Fitting a helical minibinder to a NarL/FixJ family response regulator

A single tryptophan stands among the small, mostly nonpolar residues of this site. It lies on a strand that runs into a loop rich in proline, glycine and valine, with arginines nearby. The target is a DNA-binding NarL/FixJ family response regulator from Nocardiopsaceae, and the binder is a 71-residue miniprotein that addresses it with two helices.

Target sequence: MDDNPRVLVVDAFSARGECLAGELVRAGIRAVWACAPPVGDVGVDVVLVDVAHPSCVSIARWGRSGTAAVLVVGAMGHPGVLSEALASGAAGFVSVDEPPERLADAVREVSRRGTLGGHRLTRRQAQVLALMATGLANREIAGRLGIRPHTVKNHVQSILGKLGVASRAAAAAALSGAVGGHARS

Starting binder sequence: SEEQYKEDLDEIYEKYNEKLKKLFDEFFELEESPKATKEQIKESKKKIKQLSKNYKKEIKQLEKKFEELQQ

Folding the sequences together gives this model.
Amino acid sequence: MDDNPRVLVVDAFSARGECLAGELVRAGIRAVWACAPPVGDVGVDVVLVDVAHPSCVSIARWGRSGTAAVLVVGAMGHPGVLSEALASGAAGFVSVDEPPERLADAVREVSRRGTLGGHRLTRRQAQVLALMATGLANREIAGRLGIRPHTVKNHVQSILGKLGVASRAAAAAALSGAVGGHARS
Amino acid sequence: SEEQYKEDLDEIYEKYNEKLKKLFDEFFELEESPKATKEQIKESKKKIKQLSKNYKKEIKQLEKKFEELQQ
Repeated sequence: MDDNPRVLVVDAFSARGECLAGELVRAGIRAVWACAPPVGDVGVDVVLVDVAHPSCVSIARWGRSGTAAVLVVGAMGHPGVLSEALASGAAGFVSVDEPPERLADAVREVSRRGTLGGHRLTRRQAQVLALMATGLANREIAGRLGIRPHTVKNHVQSILGKLGVASRAAAAAALSGAVGGHARS
Repeated sequence: SEEQYKEDLDEIYEKYNEKLKKLFDEFFELEESPKATKEQIKESKKKIKQLSKNYKKEIKQLEKKFEELQQ
């Protein structure tokens, strides 16, 4: 049982990436920054990537291989990118507005789950999440996607579980960036 | 050709990944060692940064070569 994963922070900006890696190290997590993404198994358990990174979605897709869990971090100014990253294989998301302890907890959680069939959104769930973020009701989402409202409801429940939030409102708030990670109810 | 471009790209990817894995193993071993100096850890981080720069340069050069062949 290894609660100390090896983390690669992928960020185009060295100052920001090293700061984030430093926060993880202060929380007792082994972490290092690099400006280029991995393309295969590089001996890390978690890849942490900023949602604004140009390669965020492709890094999430690489994480589908299961060699490392991909955790997306950032403000909610990029809901479309976040939705696509989650659909592509990202194991979760953490807002930069959350305390550093929350980031460390998320890293440990995805590290444990990523080796046993990690949490990622299906393509349909990512579409539903993106439409939820715009404020559409389940019936409106269903109309847009050409599916039944009950099917949307089931997708929403799965999305809430995968994001680790208790309500639709909390999921929308986490995606907006305006209240991302401030509340846990 | 497009096939040659993809083969060349895969070669760069595999080389970069192999080197990156080795540098990560070295870095994490240094951070866990009580004997490691701050300078050793700093030098290890510098190697990772330089590898990333070299990789980006190789990719950019390959993309330029492919674009020229498409004309």

All structures and outcomes here are computed, so the effects are plausible predictions that no experiment has verified. Each variant is made from, and compared with, the best design so far, called the incumbent. Replacements are always in the binder.

The first variant is Lys56Val, in the second helix, where the lysine rests against the target's Cys35 and Ala36. Predicted affinity increases, and the variant becomes the incumbent. The valine only grazes those residues, but binder Ser52 gains a hydrogen bond to the Cys35 backbone and binder Ile48 meets target Val32, while binder Phe28 loses some packing. The shorter side chain may let the helix settle closer.

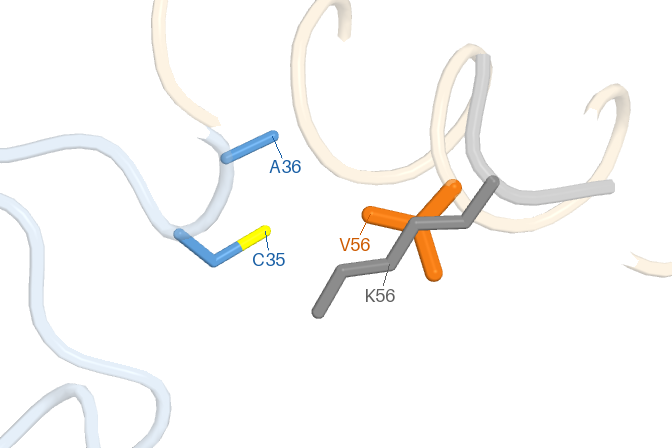
Lys56Val beside target Cys35 and Ala36, with the old side chain gray, the new one orange and target residues blue, as in all the close-ups. Throughout, dashed lines are the polar contacts of just the one model drawn; the discussion ignores those that don't recur across predictions.

Ser52Leu replaces the serine that makes this hydrogen bond and also lies against target Ala34. The variant is predicted to bind much more weakly. No reliable pose emerges. Leucine has no hydroxyl to offer the backbone and is probably too large for so close an approach.

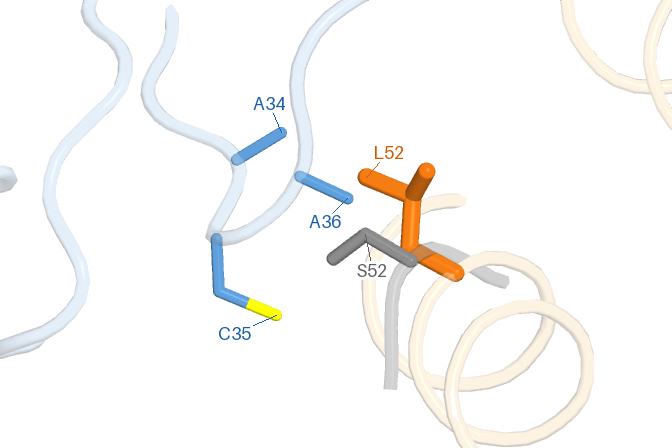
Ser52Leu near target Ala34, Cys35 and Ala36, with the variant superimposed on the earlier pose.

In the first helix, Tyr13Gln exchanges a ring that leans on Val39 in the target's loop. Predicted affinity rises, and the replacement is kept. Glutamine touches the same valine, so the ring appears dispensable, but the contacts do not explain the gain.

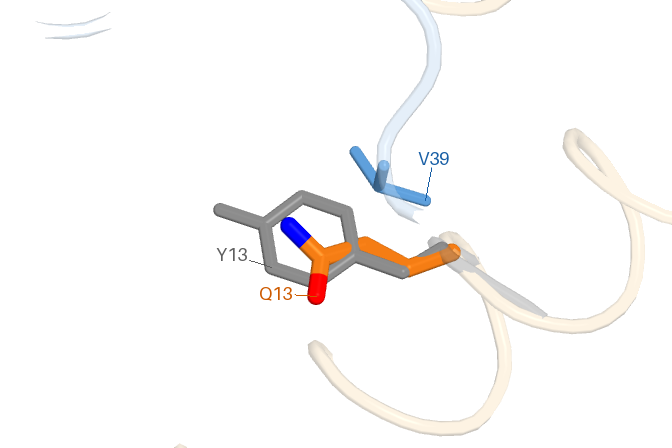
Tyr13Gln beside target Val39.

Phe28Gln alters a residue that lies against the target's Arg6, Arg30, Ala31 and Val32. Predicted affinity falls sharply. The binder adopts a different pose, in which the glutamine has no persistent partner. A broad ring can cover both nonpolar residues and the hydrocarbon stems of arginines, and this probably helps fix the helix in place.

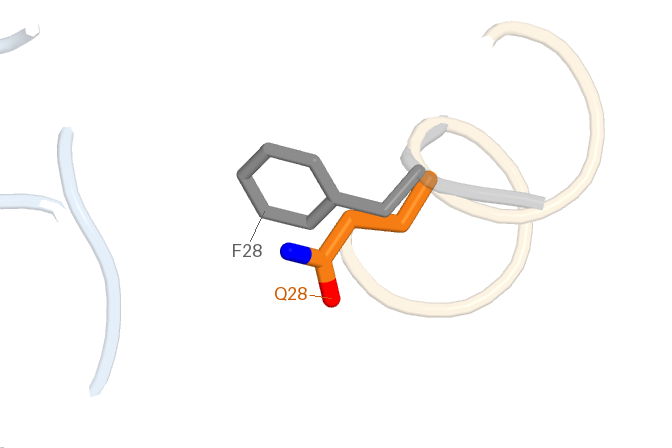
Phe28Gln, with the earlier binder superimposed on the variant's pose.

Phe24Trp/Asp25Ser changes two neighbors. The phenylalanine sits on a hydrophobic patch formed by target Leu8, Val32, Val42 and Val44, and the aspartate forms a salt bridge with target Arg6. The pair is predicted to bind far more weakly, and the model finds no dependable pose. Tryptophan may crowd the patch and serine cannot supply the charge, but their effects cannot be separated.

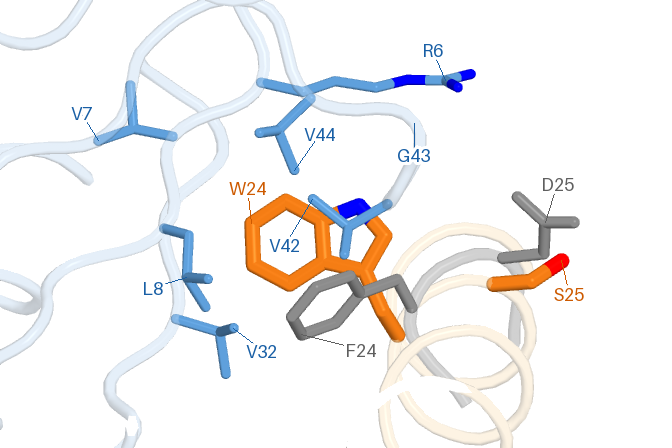
Phe24Trp/Asp25Ser with target Arg6, Leu8, Val32, Val42 and Val44.

Asn17Leu replaces an amide that hydrogen-bonds to the backbone of target Val39, Gly40 and Asp41 and packs against the same loop. A large decrease in predicted affinity follows. Leucine keeps only a contact with Gly40, although binder Tyr16 now reaches Val39. The two side chains are similar in size, so the likely cause is chemical: exposed backbone needs polar partners, which leucine cannot provide.

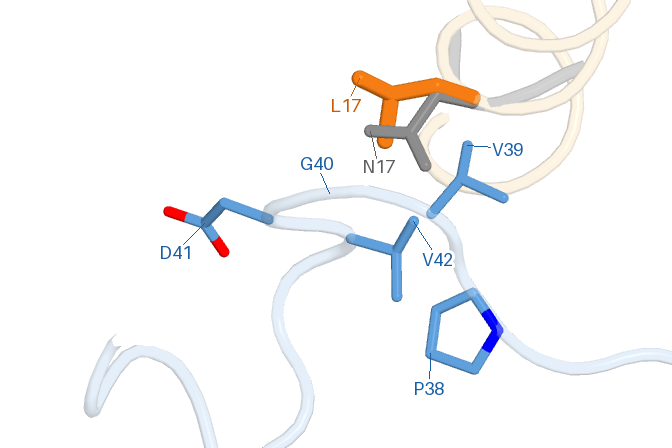
Asn17Leu along the target loop from Pro38 to Val42.

Phe24Ser returns to the ring on target Leu8, Val32, Val42 and Val44, this time alone. Predicted affinity drops steeply. Serine makes no lasting contact, and the binder loses hydrogen bonds from Tyr16 and Asn17 along with the Asp25 salt bridge. New contacts from binder Tyr16 and Glu32 do not compensate. A small polar residue presumably leaves the patch uncovered and lets the helix shift.

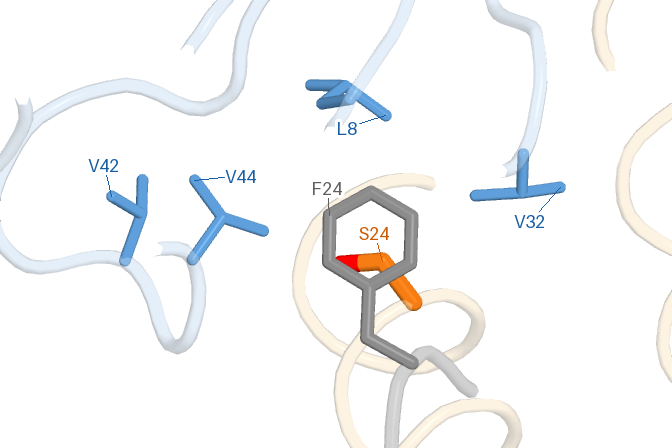
Phe24Ser with target Leu8, Val32, Val42 and Val44.

Glu29Lys/Lys45Ala involves residues that only brush target Arg6 and Val32, respectively. Predicted affinity is essentially unchanged, and the incumbent stays. Lys29 has no steady partner, Ala45 still skims Val32, and binder Glu32 takes over the Arg6 salt bridge from Asp25. Neither original side chain seems essential.

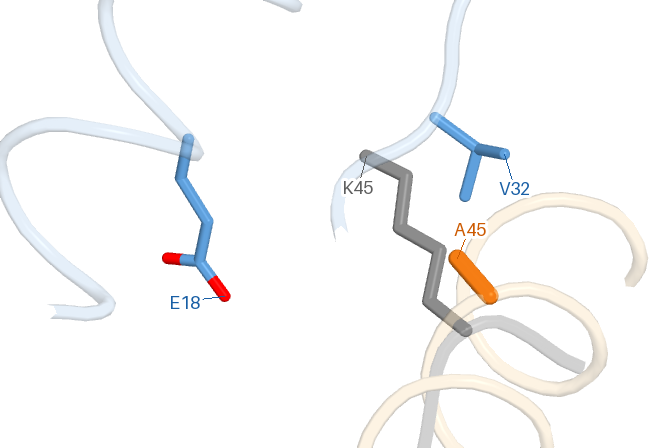
Lys45Ala near target Glu18 and Val32.

Asp25Glu/Lys45Glu lengthens the acid paired with target Arg6 and reverses the charge of the lysine at the edge of target Val32. This variant is predicted to bind much more weakly. Glu25 has no stable contact, while Glu45 packs against Val32 and binder Lys49 meets target Glu18. The longer acid may be poorly placed, or Glu45 may be unwelcome near Glu18; neither replacement is tested alone.

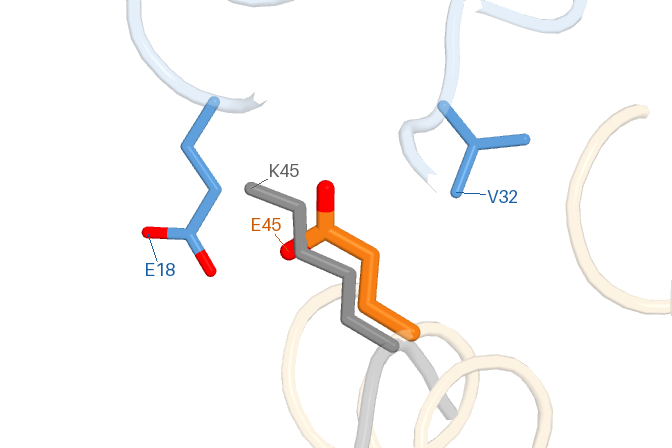
Lys45Glu near target Glu18 and Val32.

Phe24Arg/Lys45Arg puts arginine in place of both the ring on the hydrophobic patch and the lysine that skirts target Val32. Predicted affinity decreases greatly, with no credible pose. Burying a charge among leucine and valines is costly, which makes Arg24 the likelier cause, though Arg45 may contribute.

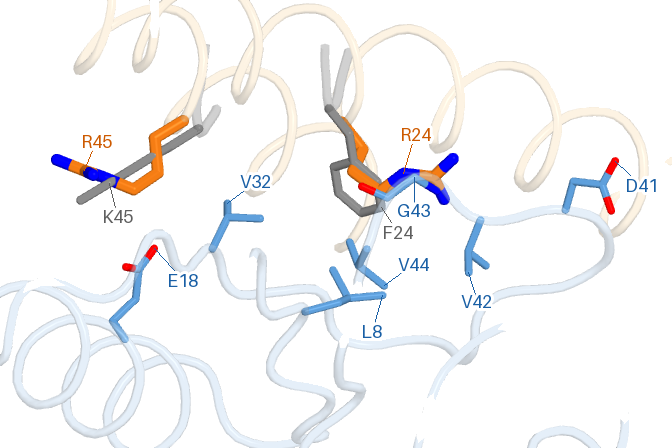
Phe24Arg/Lys45Arg with target Leu8, Glu18, Val32, Val42 and Val44.

Ser52Glu offers a charged residue in place of the serine bonded to the backbone of target Cys35. The loss in predicted affinity is large, and the binder cannot be placed with confidence. Glutamate and leucine differ in polarity but both exceed serine in size, which suggests that this position needs a small side chain, probably with its hydroxyl.

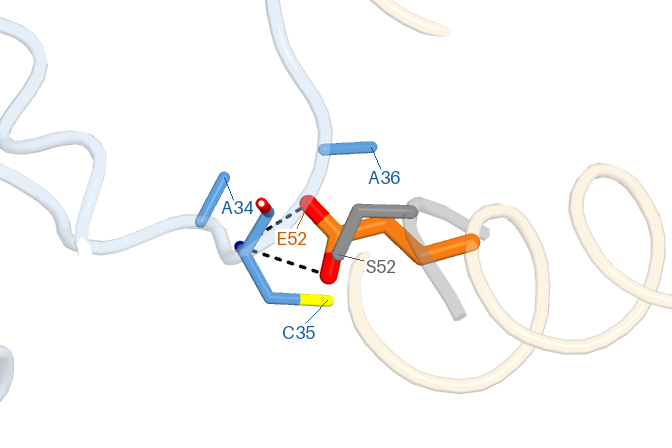
Ser52Glu near target Ala34, Cys35 and Ala36.

Glu31Met/Lys53Met replaces a glutamate in marginal contact with target Val25, Arg30 and Ala31, and a lysine lying on target Cys35. The variant is predicted to bind more tightly and becomes the incumbent. Met31 packs against Val25 and Arg30, Met53 keeps the Cys35 contact, and binder Tyr16 takes over from Asn17 in packing on Val39. Flexible, uncharged side chains plausibly suit these nonpolar margins, but the credit belongs to the pair.

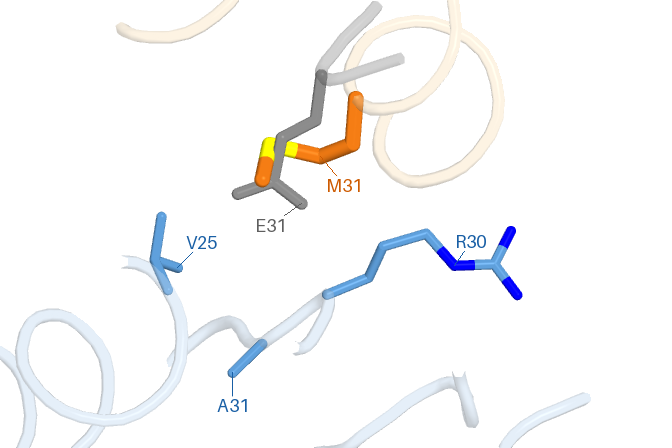
Glu31Met with target Val25, Arg30 and Ala31.

Phe24Leu puts an aliphatic side chain in place of the ring covering target Leu8, Val32, Val42 and Val44. Predicted affinity increases, and the leucine is carried forward. It touches just Leu8 and Val42, while binder Asn17 regains its packing on Val39. Taken with the tryptophan, serine and arginine variants, this suggests a preference for a hydrophobic residue of moderate size, whose fit matters more than its reach.

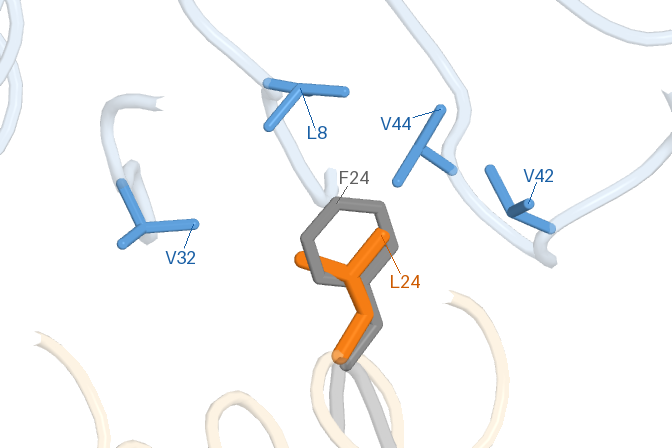
Phe24Leu with target Leu8, Val32, Val42 and Val44.

Phe27Tyr adds a hydroxyl to a ring resting on target Ala31 and Val32. Predicted affinity holds about level, so phenylalanine remains. Tyrosine keeps the packing and hydrogen-bonds to the Ala31 backbone, but binder Leu24 loses touch with target Leu8. The gain and loss may cancel, or the new bond may be worth little more than the water it displaces.

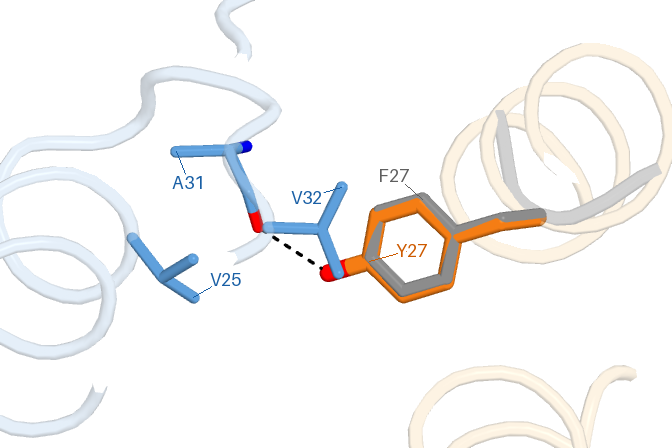
Phe27Tyr with target Val25, Ala31 and Val32.

Lys49Val replaces a lysine that lies against the target's tryptophan, Trp33, and forms a salt bridge with target Glu18. The variant is predicted to bind about as tightly as the incumbent and is not adopted. Valine still meets Trp33, and binder Ser52 adds packing on Cys35. The lost salt bridge apparently contributes little, as is common for exposed ion pairs.

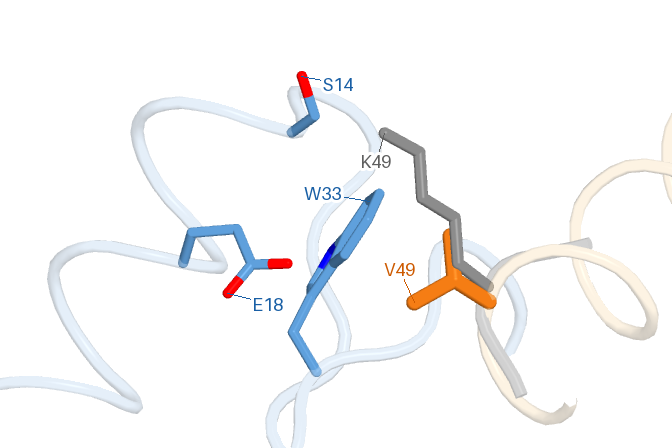
Lys49Val with target Ser14, Glu18 and Trp33.

Lys21Gln removes the charge from a side chain that packs against target Val42. There is no appreciable change in predicted affinity, and the incumbent stands. Glutamine makes the same contact, probably through its methylene groups.

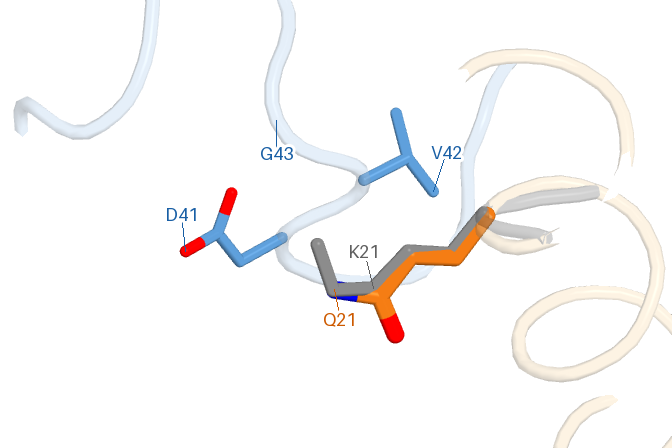
Lys21Gln near target Asp41, Val42 and Gly43.

Lys21Met gives the same lysine, lying on target Val42, a nonpolar substitute. Predicted affinity again stays much the same, and lysine is retained. Methionine also reaches Val42, so a hydrocarbon stem seems sufficient, whatever group ends it.

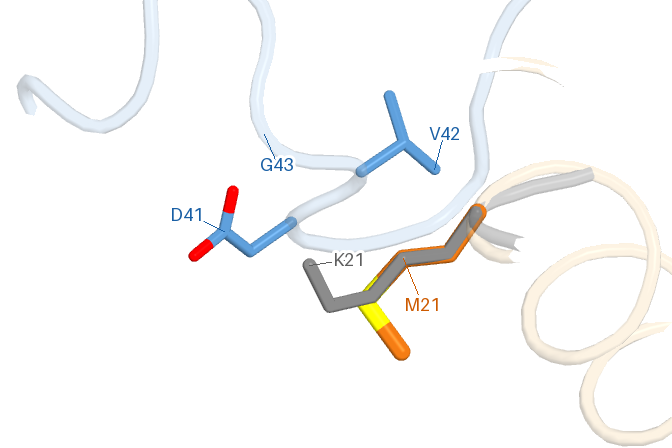
Lys21Met near target Asp41, Val42 and Gly43.

The best design overall is Tyr13Gln/Phe24Leu/Glu31Met/Lys53Met/Lys56Val. It is predicted to bind far more tightly than the starting design, and its interface is modelled with confidence.

Final binder sequence: SEEQYKEDLDEIQEKYNEKLKKLLDEFFELMESPKATKEQIKESKKKIKQLSMNYVKEIKQLEKKFEELQQ

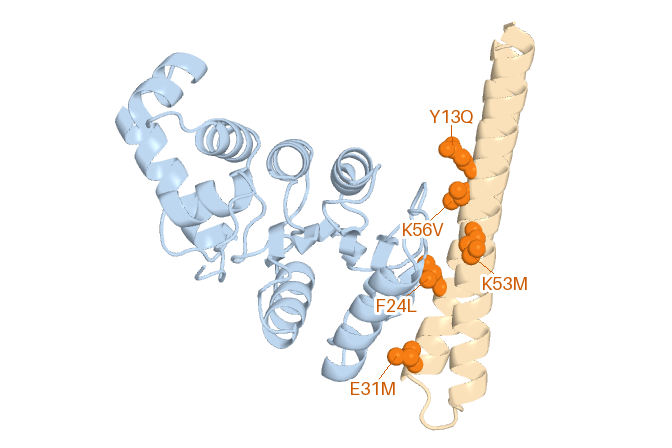
The final complex, with the target pale blue, the binder pale orange and side chains that differ from the start as orange spheres.

The predictions favor a binder that combines well-fitted nonpolar packing with hydrogen bonds to the target's backbone. On the first helix, position 24 needs a medium-sized hydrophobic residue, best leucine among those tried, against target Leu8 and Val42. Position 28 favors phenylalanine over glutamine against target Arg6, Arg30 and Val44. Binder Asn17 and Ser52 supply compact polar groups for the backbone at Val39 to Asp41 and at Cys35, respectively. Binder Tyr16 adds backbone bonds to Ala36 and Pro37, and Asp25 and Glu32 pair with the target's arginines, though none of these is tested alone.

Around this core, the predictions favor glutamine at binder position 13, valine at 56 and methionines together at 31 and 53, while 21, 27 and 49 tolerate the alternatives tried. They argue against larger residues at 52, a nonpolar residue at 17, a small polar residue at 24 and glutamine at 28. On the less direct evidence of paired replacements, they also discourage extra bulk or charge at 24 and glutamates at both 25 and 45.